# Reading a nanobody interface on an Acinetobacter monooxygenase

The surface this nanobody covers on its target, an antibiotic biosynthesis monooxygenase from Acinetobacter, spans helices, strands and loops. It mixes aromatic and aliphatic side chains with charged groups and accessible backbone.

Target sequence: MFIAIYRFKIHVGMEADFIRAWKVRTEGIYLLLGSLGSRLHKETKTDDYIGYAQWPTQEIWENTQFNLLNSDTYPDYKKAGEMMKKTIKHSETILELEVEADYLHKFPFAFI

Starting nanobody sequence: EVQLVESGGGLVQPGGSLRLSCAASGFSIDDIQFIHWVRRAPGKGEELVARLDLLMYTTYYADSVKGRFTISADISKNTAYLQMNSLRVEDTAVYYCARRVLSSGGGGSYFEFLHWGQGTLVTVSS

Predicted complex (target, then binder):
Amino acid sequence: MFIAIYRFKIHVGMEADFIRAWKVRTEGIYLLLGSLGSRLHKETKTDDYIGYAQWPTQEIWENTQFNLLNSDTYPDYKKAGEMMKKTIKHSETILELEVEADYLHKFPFAFI
Amino acid sequence: EVQLVESGGGLVQPGGSLRLSCAASGFSIDDIQFIHWVRRAPGKGEELVARLDLLMYTTYYADSVKGRFTISADISKNTAYLQMNSLRVEDTAVYYCARRVLSSGGGGSYFEFLHWGQGTLVTVSS
């Protein structure tokens, strides 16, 4: 399992717009491009956001062709992408990781 | 029909600046995730210099160029750019713009799955 980690510095006052755009964007990446999902984090000691994205393999992530995101099937995606771009002051891919071992507890509160 | 055309190379003194352009045709750069700048120096293999992620709007830079080079794109012009500042003699190379191509599976190096332009020569010397 491959993990991409991103750092985002957001324009002051646009944080809520960024978070909403991320939600729409990440859903389509999951539905259309074969992502395993994402998590968005607020870094506790800065104003920055940290994005976490899961993919089956690094090859799938590197070979993404997302012309489907520009189709009329999901018009909110293109709009969310444009908004996300506007909110970003600076951004960086900070880590590209392969999961060596996974000890996360699944569904601690969701079951039953 | 897919084409990438690099331009903006030339001879420059150390400490100088150049801006490379990559004009795309046959596809929209807004339809692909990655645009790459790759360089090949004399007697060396390929080095990934910079990558723009158009899905996440994030960048990557090789440690050797970080803080000096900036990758960007203008979607309306279907063009990617590499701004190169504080150039050094070791930055002398042919610079290529590249995109990923779909793989039907199997191995190969990272660079084997890239569609390349013709390249533009950057020479840094006094």
């Amino acid at each position: 399992m491959f993990i991409a980690i991103y750092r985002f510095k957001i324009h002051v006052g646009m944080e809520a717009d960024f978070i909403r755009a991320w939600k729409v964007r990440t859903e389509g990446i999951y539905l259309l491009l074969g992502s395993l999902g994402s998590r968005l984090h607020k870094e506790t000691k800065t104003d920055d956001y940290i994005g976490y994205a899961q993919w089956p393999t690094q090859e799938i992530w590197e070979n993404t062709q997302f012309n489907l995101l520009n189709s009329d099937t999901y018009p909110d995606y293109k709009k969310a992408g444009e908004m996300m771009k506007k909110t970003i002051k600076h951004s960086e891919t900070i880590l590209e990781l392969e999961v060596e071992a996974d000890y996360l507890h699944k569904f601690p509160f969701a079951f039953i | 029909e897919v084409q990438l055309v690099e331009s903006g190379g030339g001879l420059v003194q150390p400490g100088g600046s150049l801006r490379l352009s990559c004009a795309a045709s046959g596809f929209s750069i807004d339809d692909i995730q990655f645009i790459h700048w790759v360089r090949r120096a004399p007697g060396k293999g390929e080095e990934l210099v910079a990558r723009l992620d158009l899905l996440m709007y994030t960048t990557y830079y090789a440690d050797s160029v970080k803080g000096r080079f900036t990758i960007s794109a203008d979607i309306s012009k279907n063009t990617a750019y590499l701004q190169m500042n504080s150039l050094r003699v070791e930055d002398t190379a042919v610079y290529y713009c590249a995109r990923r191509v779909l793989s039907s599976g199997g191995g190969g190096s990272y660079f084997e799955f890239l569609h390349w332009g013709q390249g533009t020569l950057v020479t840094v010397s006094s």

All structures and binding changes described here are computed predictions, not experimental observations. Residues are numbered sequentially along each chain, not by an antibody scheme.

At the start, the binder's CDR1 loop meets target W61, E62, T64 and F66, and CDR3 lies against target E62, N63 and Q65. CDR2 covers hydrophobic residues such as target Y6, F8 and I29 and follows the target strand from S91 to T93. Each candidate makes one replacement in the binder and is compared with the best design so far.

## Q33->H

What is your best estimate: does Q33->H strengthen, weaken or preserve binding?

Result: It strengthens binding, by the computed estimate. Binder Q33 rests against target T64 and hydrogen-bonds to it. Histidine still touches T64, but also lies against target W61 and bonds to its backbone instead, while binder M56 gains contact with target F8 and M84. A flat, polar ring may suit the space beside the tryptophan. H33 is carried forward.

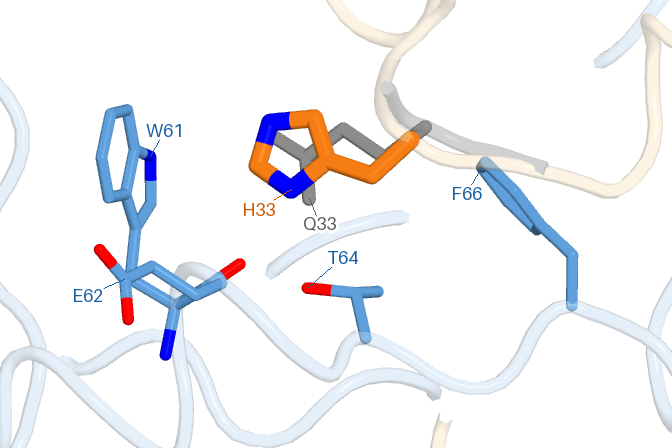
Q33->H beside target W61, E62, T64 and F66, with the old side chain gray, the new one orange and target residues blue. In every panel, a dashed line is a polar contact in that particular model; the text goes by what most predictions agree on, which may be fewer bonds.

## Y57->H

Does Y57->H weaken or strengthen the binder's grip?

Result: Neither; the predicted grip is essentially unchanged. Binder Y57 lies against target G81 and K85, with a backbone hydrogen bond to target S91. Histidine keeps the K85 and S91 contacts and bonds to the G81 backbone, so a smaller aromatic ring seems adequate. The best design so far keeps Y57.

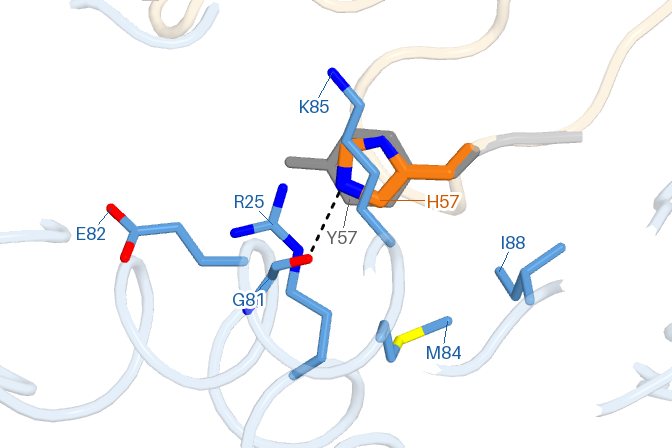
Y57->H with target G81, M84, K85 and I88.

## D30->S

Does binding survive D30->S intact?

Result: No, it is predicted to weaken. Binder D30 sits against target K78 and forms a salt bridge with it. Serine has a backbone hydrogen bond to target N70 instead, and binder M56 loses touch with target F8 and M84. The lost charge pair is a plausible cause. D30 stays.

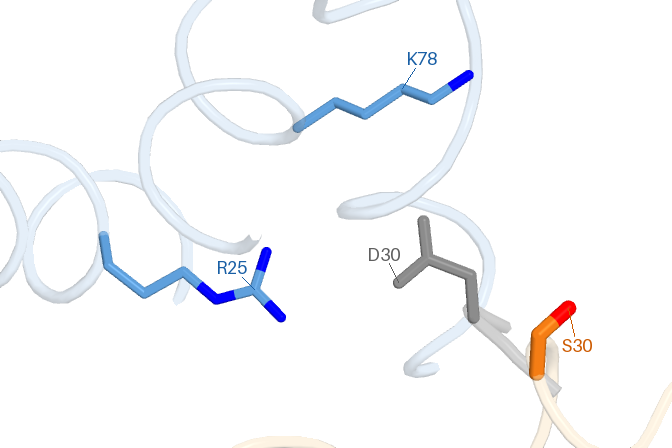
D30->S with target R25 and K78.

## D30->E

Does D30->E cost us anything in binding?

Result: Yes, predicted binding falls. Glutamate keeps the charge but misses target K78, only grazing target F66 and N70. Binder D31 also loses its salt bridge to K78, and binder L54 and L55 lose their backbone hydrogen bonds to target R25. Charge alone appears insufficient, since side-chain length also determines where it sits. The candidate is set aside.

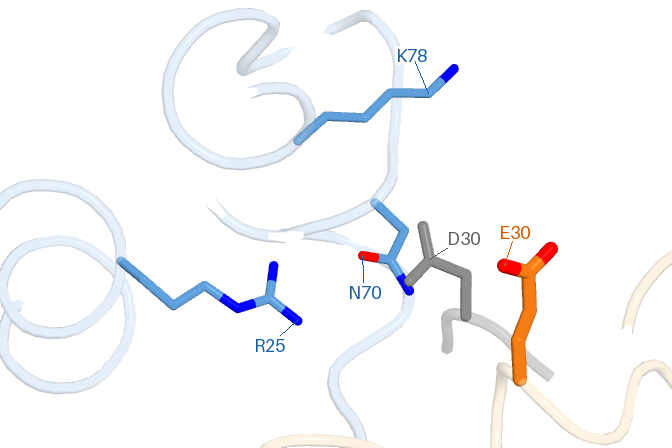
D30->E with target R25, N70 and K78.

## L102->S

Relative to the best design so far, would L102->S be expected to raise or lower binding?

Result: Neither; binding is expected to stay about the same. Binder L102, in CDR3, leans on target N63, which serine hardly reaches. Leucine against a polar amide probably contributes little. L102 is retained.

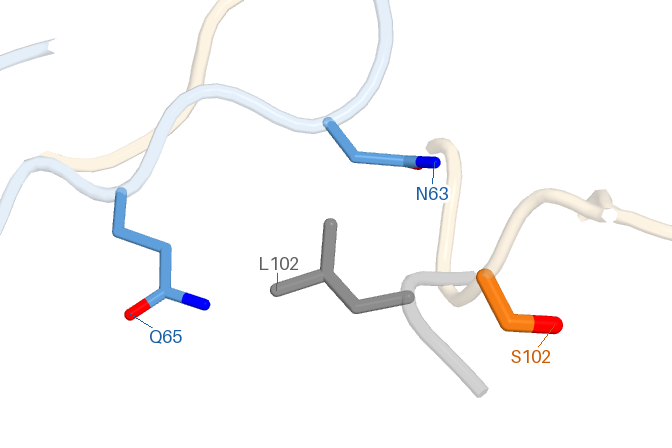
L102->S with target N63 and Q65.

## Y57->R

For Y57->R, what is the direction of any change in binding?

Result: Steeply downward, by prediction. Binder Y57 rests on the target helix at G81 and K85. The arginine candidate cannot be placed reliably, so no new contacts explain the fall, though a positive charge near target K85 might be unfavorable. It is not kept.

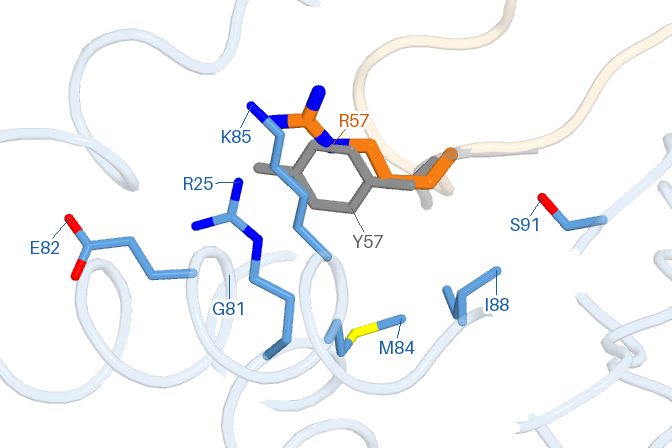
Y57->R with target R25, G81, E82, K85 and S91.

## F34->V

Would you estimate that F34->V strengthens, weakens or preserves binding?

Result: It weakens binding greatly, by the computed estimate. Binder F34 covers target W61 and E62, whereas valine reaches only E62. Binder R100 also loses its hydrogen bond to target N63. Valine is hydrophobic but apparently too short to replace a ring against the tryptophan. F34 stays.

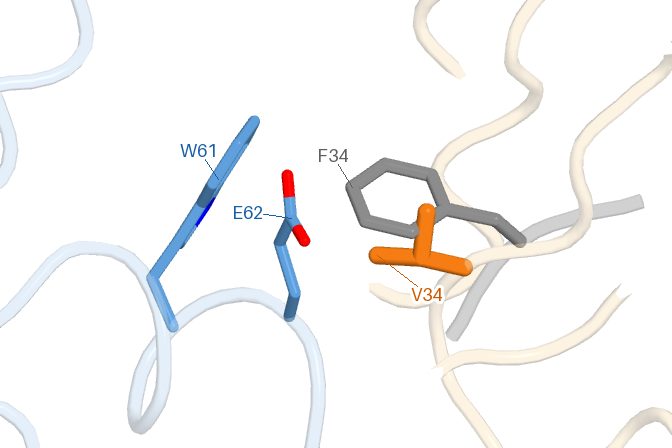
F34->V with target W61 and E62.

## D30->A

Does D30->A loosen or tighten the grip on the target?

Result: It loosens the modelled grip considerably. Like serine, alanine trades the salt bridge with target K78 for a backbone hydrogen bond to target N70. As with glutamate, the links from binder D31 to target K78 and from binder L54 and L55 to target R25 disappear. Aspartate seems to offer a combination of charge and reach that none of these alternatives matches, and it remains.

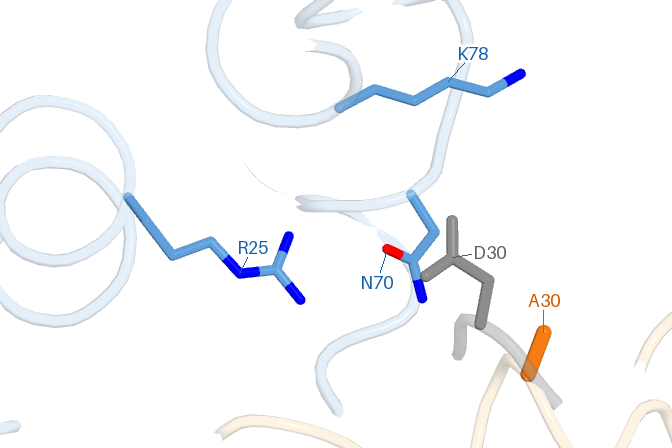
D30->A with target R25, N70 and K78.

## D53->E

Does binding come through D53->E intact?

Result: No, computed binding weakens. Binder D53, in CDR2, only brushes target Y6 and W61. Glutamate presses against both and hydrogen-bonds to Y6. These added contacts do not explain the decline, though pushing a charge among aromatic rings may cost more in lost hydration than it returns. D53 stays.

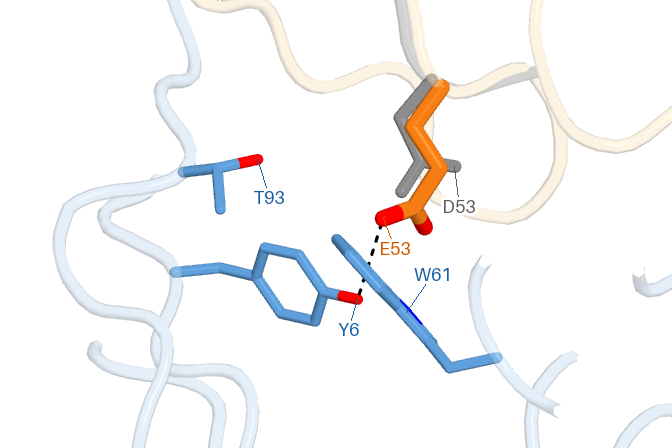
D53->E with target Y6, W61 and T93.

## Y57->W

Is there any cost in binding to Y57->W?

Result: No, it gains predicted binding. Tryptophan keeps tyrosine's contact with target K85 and the backbone bond to target S91, and it hydrogen-bonds to the backbone of target G81. Binder S103 also gains a bond to target N63. Histidine bonds to G81 too without a gain, so the broader ring may be what helps. W57 joins H33 in the best design so far.

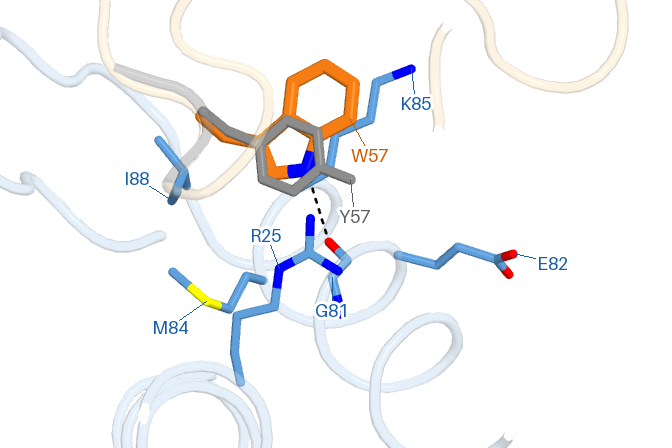
Y57->W with target G81, M84, K85 and I88.

## W57->P

Against the best design so far, should W57->P raise or lower binding?

Result: Lower it sharply, by prediction. Binder W57 engages target G81, K85 and S91, but the proline candidate has no dependable modelled position to compare. Proline lacks both an aromatic ring and a backbone NH, and may distort CDR2. W57 stays.

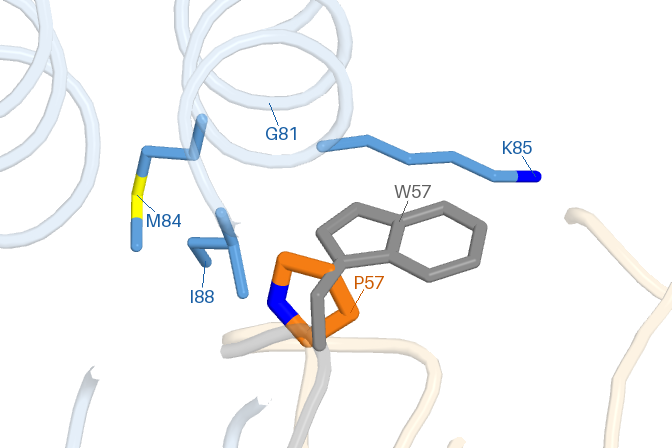
W57->P with target G81, M84, K85 and I88.

## T58->L

In which direction, if any, does T58->L move binding?

Result: Downward; modelled binding deteriorates. Binder T58 nestles among target Y6, F8, S91 and E92 and hydrogen-bonds to target T93. Leucine keeps only the aromatic neighbors, and binder M56 loses contact with target Y6. This partly polar site probably favors threonine's hydroxyl and compact shape. T58 is retained.

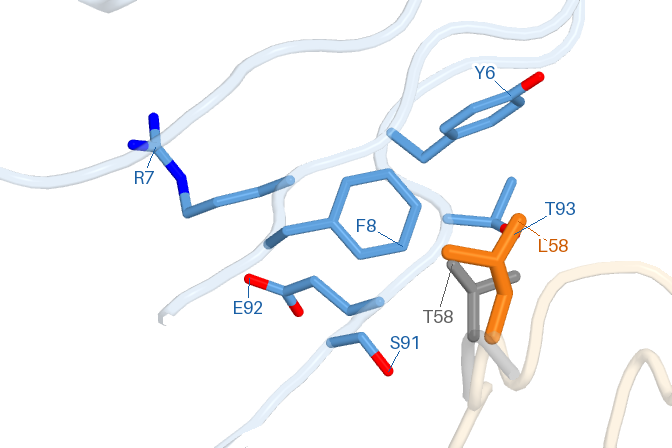
T58->L with target Y6, F8, S91, E92 and T93.

## R51->N

By your estimate, does R51->N strengthen, weaken or preserve binding?

Result: It weakens predicted binding by a wide margin. Binder R51, in CDR2, forms a salt bridge with target E96. The shorter, neutral asparagine finds no lasting partner, and binder S103 loses its bond to target N63. Pairing with this glutamate likely takes both length and positive charge. R51 stays.

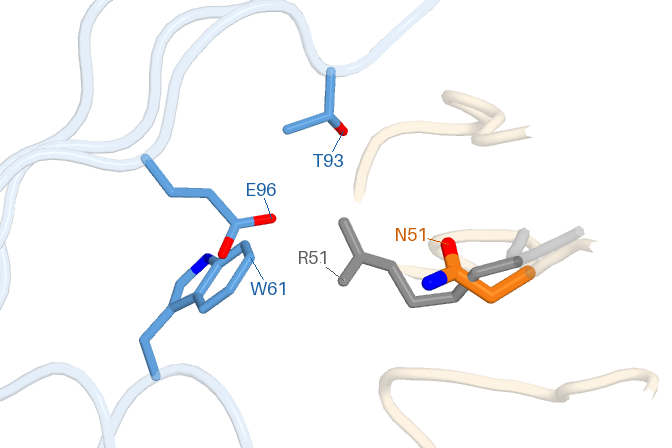
R51->N with target W61, T93 and E96.

## T58->Y

Does T58->Y strengthen or weaken the binder's hold?

Result: It greatly weakens the computed hold. Tyrosine touches target Y6, F8, S91 and E92, as threonine does, but lacks the hydrogen bond to target T93. The salt bridge from binder framework residue K66 to target E92 also goes. A hydroxyl at the end of a large ring seems unable to stand in for one near the backbone. The candidate is dropped.

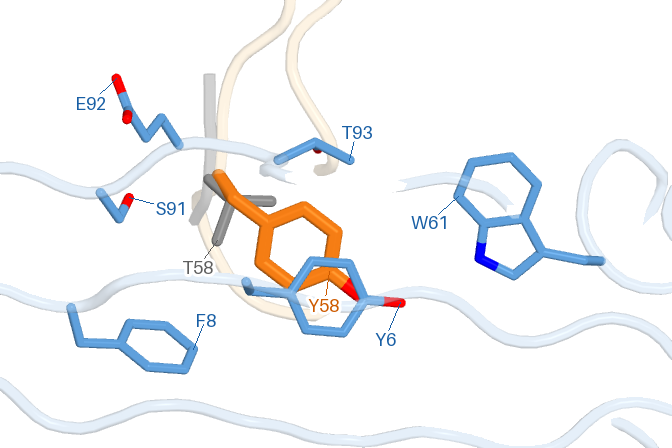
T58->Y with target Y6, F8, W61, S91, E92 and T93.

## I32->D

Does binding remain intact after I32->D?

Result: No, it is predicted to weaken severely. Binder I32 only skims target F66. Aspartate adds a hydrogen bond to target Q65, while binder S103 loses one to target N63. This exchange hardly accounts for so large a fall; isoleucine may help hold CDR1 in shape. I32 stays.

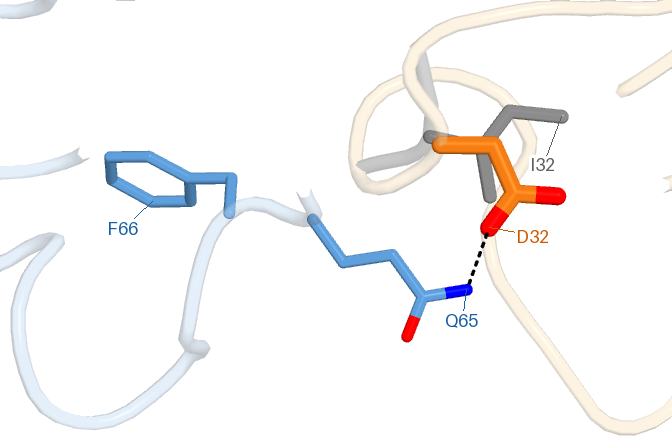
I32->D with target Q65 and F66.

## T59->E

Does T59->E cost any binding?

Result: No cost; predicted binding holds. Binder T59 hydrogen-bonds to the backbone of target S91 and pairs backbone to backbone with target T93. Glutamate pairs with both through its own backbone, which probably explains why the side chain can change. With no clear gain, T59 is kept.

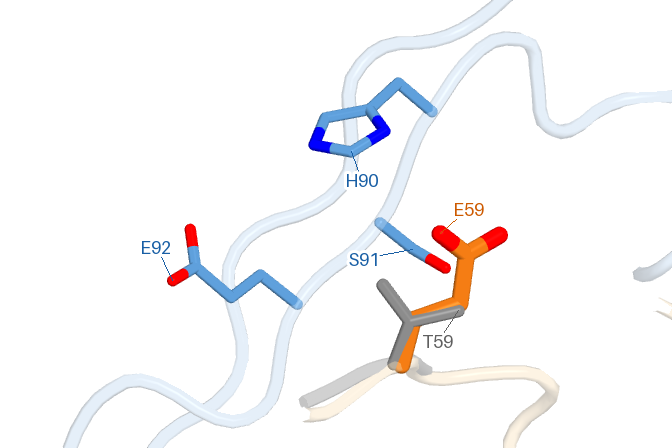
T59->E with target H90, S91 and E92.

## T58->I

Compared with the best design so far, would T58->I raise or lower binding?

Result: It is expected to lower binding greatly. Isoleucine branches like threonine and still touches target Y6, F8 and E92, but meets target T93 without the hydrogen bond. Binder K66 loses its salt bridge to target E92, and binder M56 parts from target Y6. Leucine, tyrosine and isoleucine all add bulk and lose the T93 bond, so either factor could matter. T58 stays.

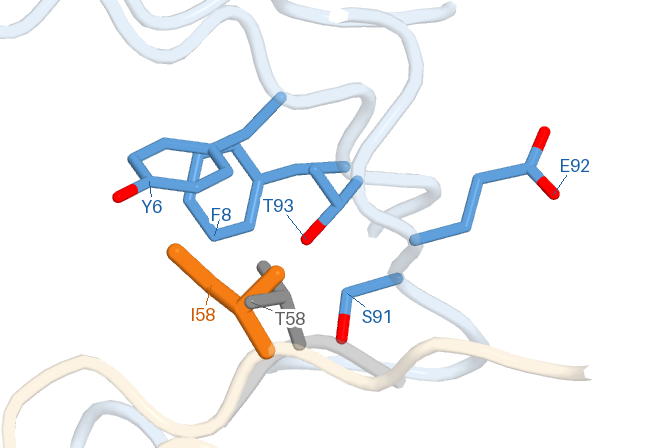
T58->I with target Y6, F8, S91, E92 and T93.

## H33->K

Which way, if at all, does binding shift with H33->K?

Result: Downward, as modelled. Lysine keeps histidine's contact and hydrogen bond with target W61 and also touches target E62, without a salt bridge. Elsewhere, binder M56, T58 and S103 lose contacts with target M84, S91 and N63, respectively. A rigid ring may seat the interface better than the flexible chain of lysine or glutamine. H33 is retained.

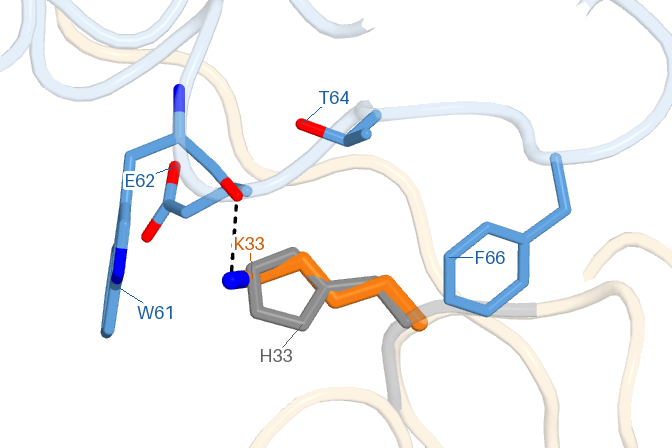
H33->K with target W61, E62, T64 and F66.

## S103->R

What is your estimate for S103->R: stronger, weaker or preserved binding?

Result: Weaker, by the computed estimate. Binder S103 hydrogen-bonds to target E59 and N63, while arginine settles on no target residue. Binder R100 also loses its packing against target E62 and its bond to target N63. New contacts, such as binder F111 with target E62, apparently do not compensate. A small polar side chain seems to fit better, and S103 stays.

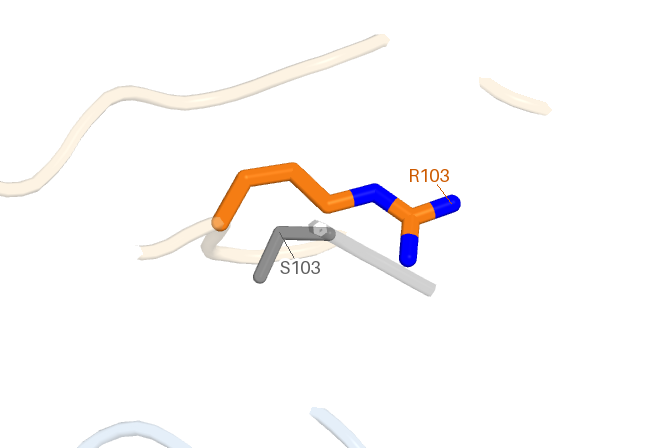
S103->R with the old binder laid onto the new pose, and no target residue close enough to be drawn.

## The resulting design

The best design overall is Q33->H + Y57->W. It is predicted to bind far better than the start, and its interface is modelled with confidence.

Final sequence: EVQLVESGGGLVQPGGSLRLSCAASGFSIDDIHFIHWVRRAPGKGEELVARLDLLMWTTYYADSVKGRFTISADISKNTAYLQMNSLRVEDTAVYYCARRVLSSGGGGSYFEFLHWGQGTLVTVSS

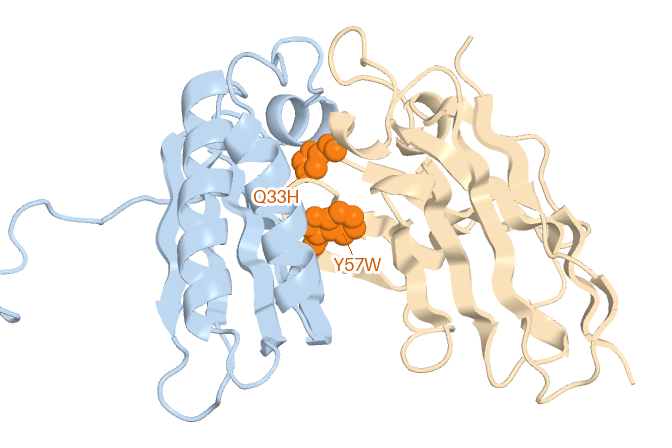
The whole final complex, with the target pale blue, the binder pale orange and the side chains from Q33->H + Y57->W as orange spheres.

## What this target wants from a binder

The predictions favor aromatic rings against the target's helices: histidine at binder position 33 and phenylalanine at 34 beside target W61, and tryptophan at binder position 57 beside target G81 and K85. They favor small hydroxyl side chains at binder 58, facing target T93, and binder 103, facing target E59 and N63.

Charges fare best with the appropriate reach. Binder R51 pairs with target E96, and binder D30 is preferred beside target K78, although in the final model binder D31 makes that salt bridge and D30 lies near the like charge of target E82. Binder K66 and R100 pair with target E92 and E62, and binder L55 and M56 cover hydrophobic surface, but no candidate varies these residues. Binder positions 59 and 102 tolerate the replacements tried.

In the binder, the predictions argue against shrinking F34 or R51, enlarging T58, lengthening D53 or exchanging D30. They also disfavor aspartate at 32, lysine at 33, arginine or proline at 57, and arginine at 103. Keeping a charge or adding a contact is not enough to secure predicted binding here; the side chain's size and shape also appear to have to fit the site.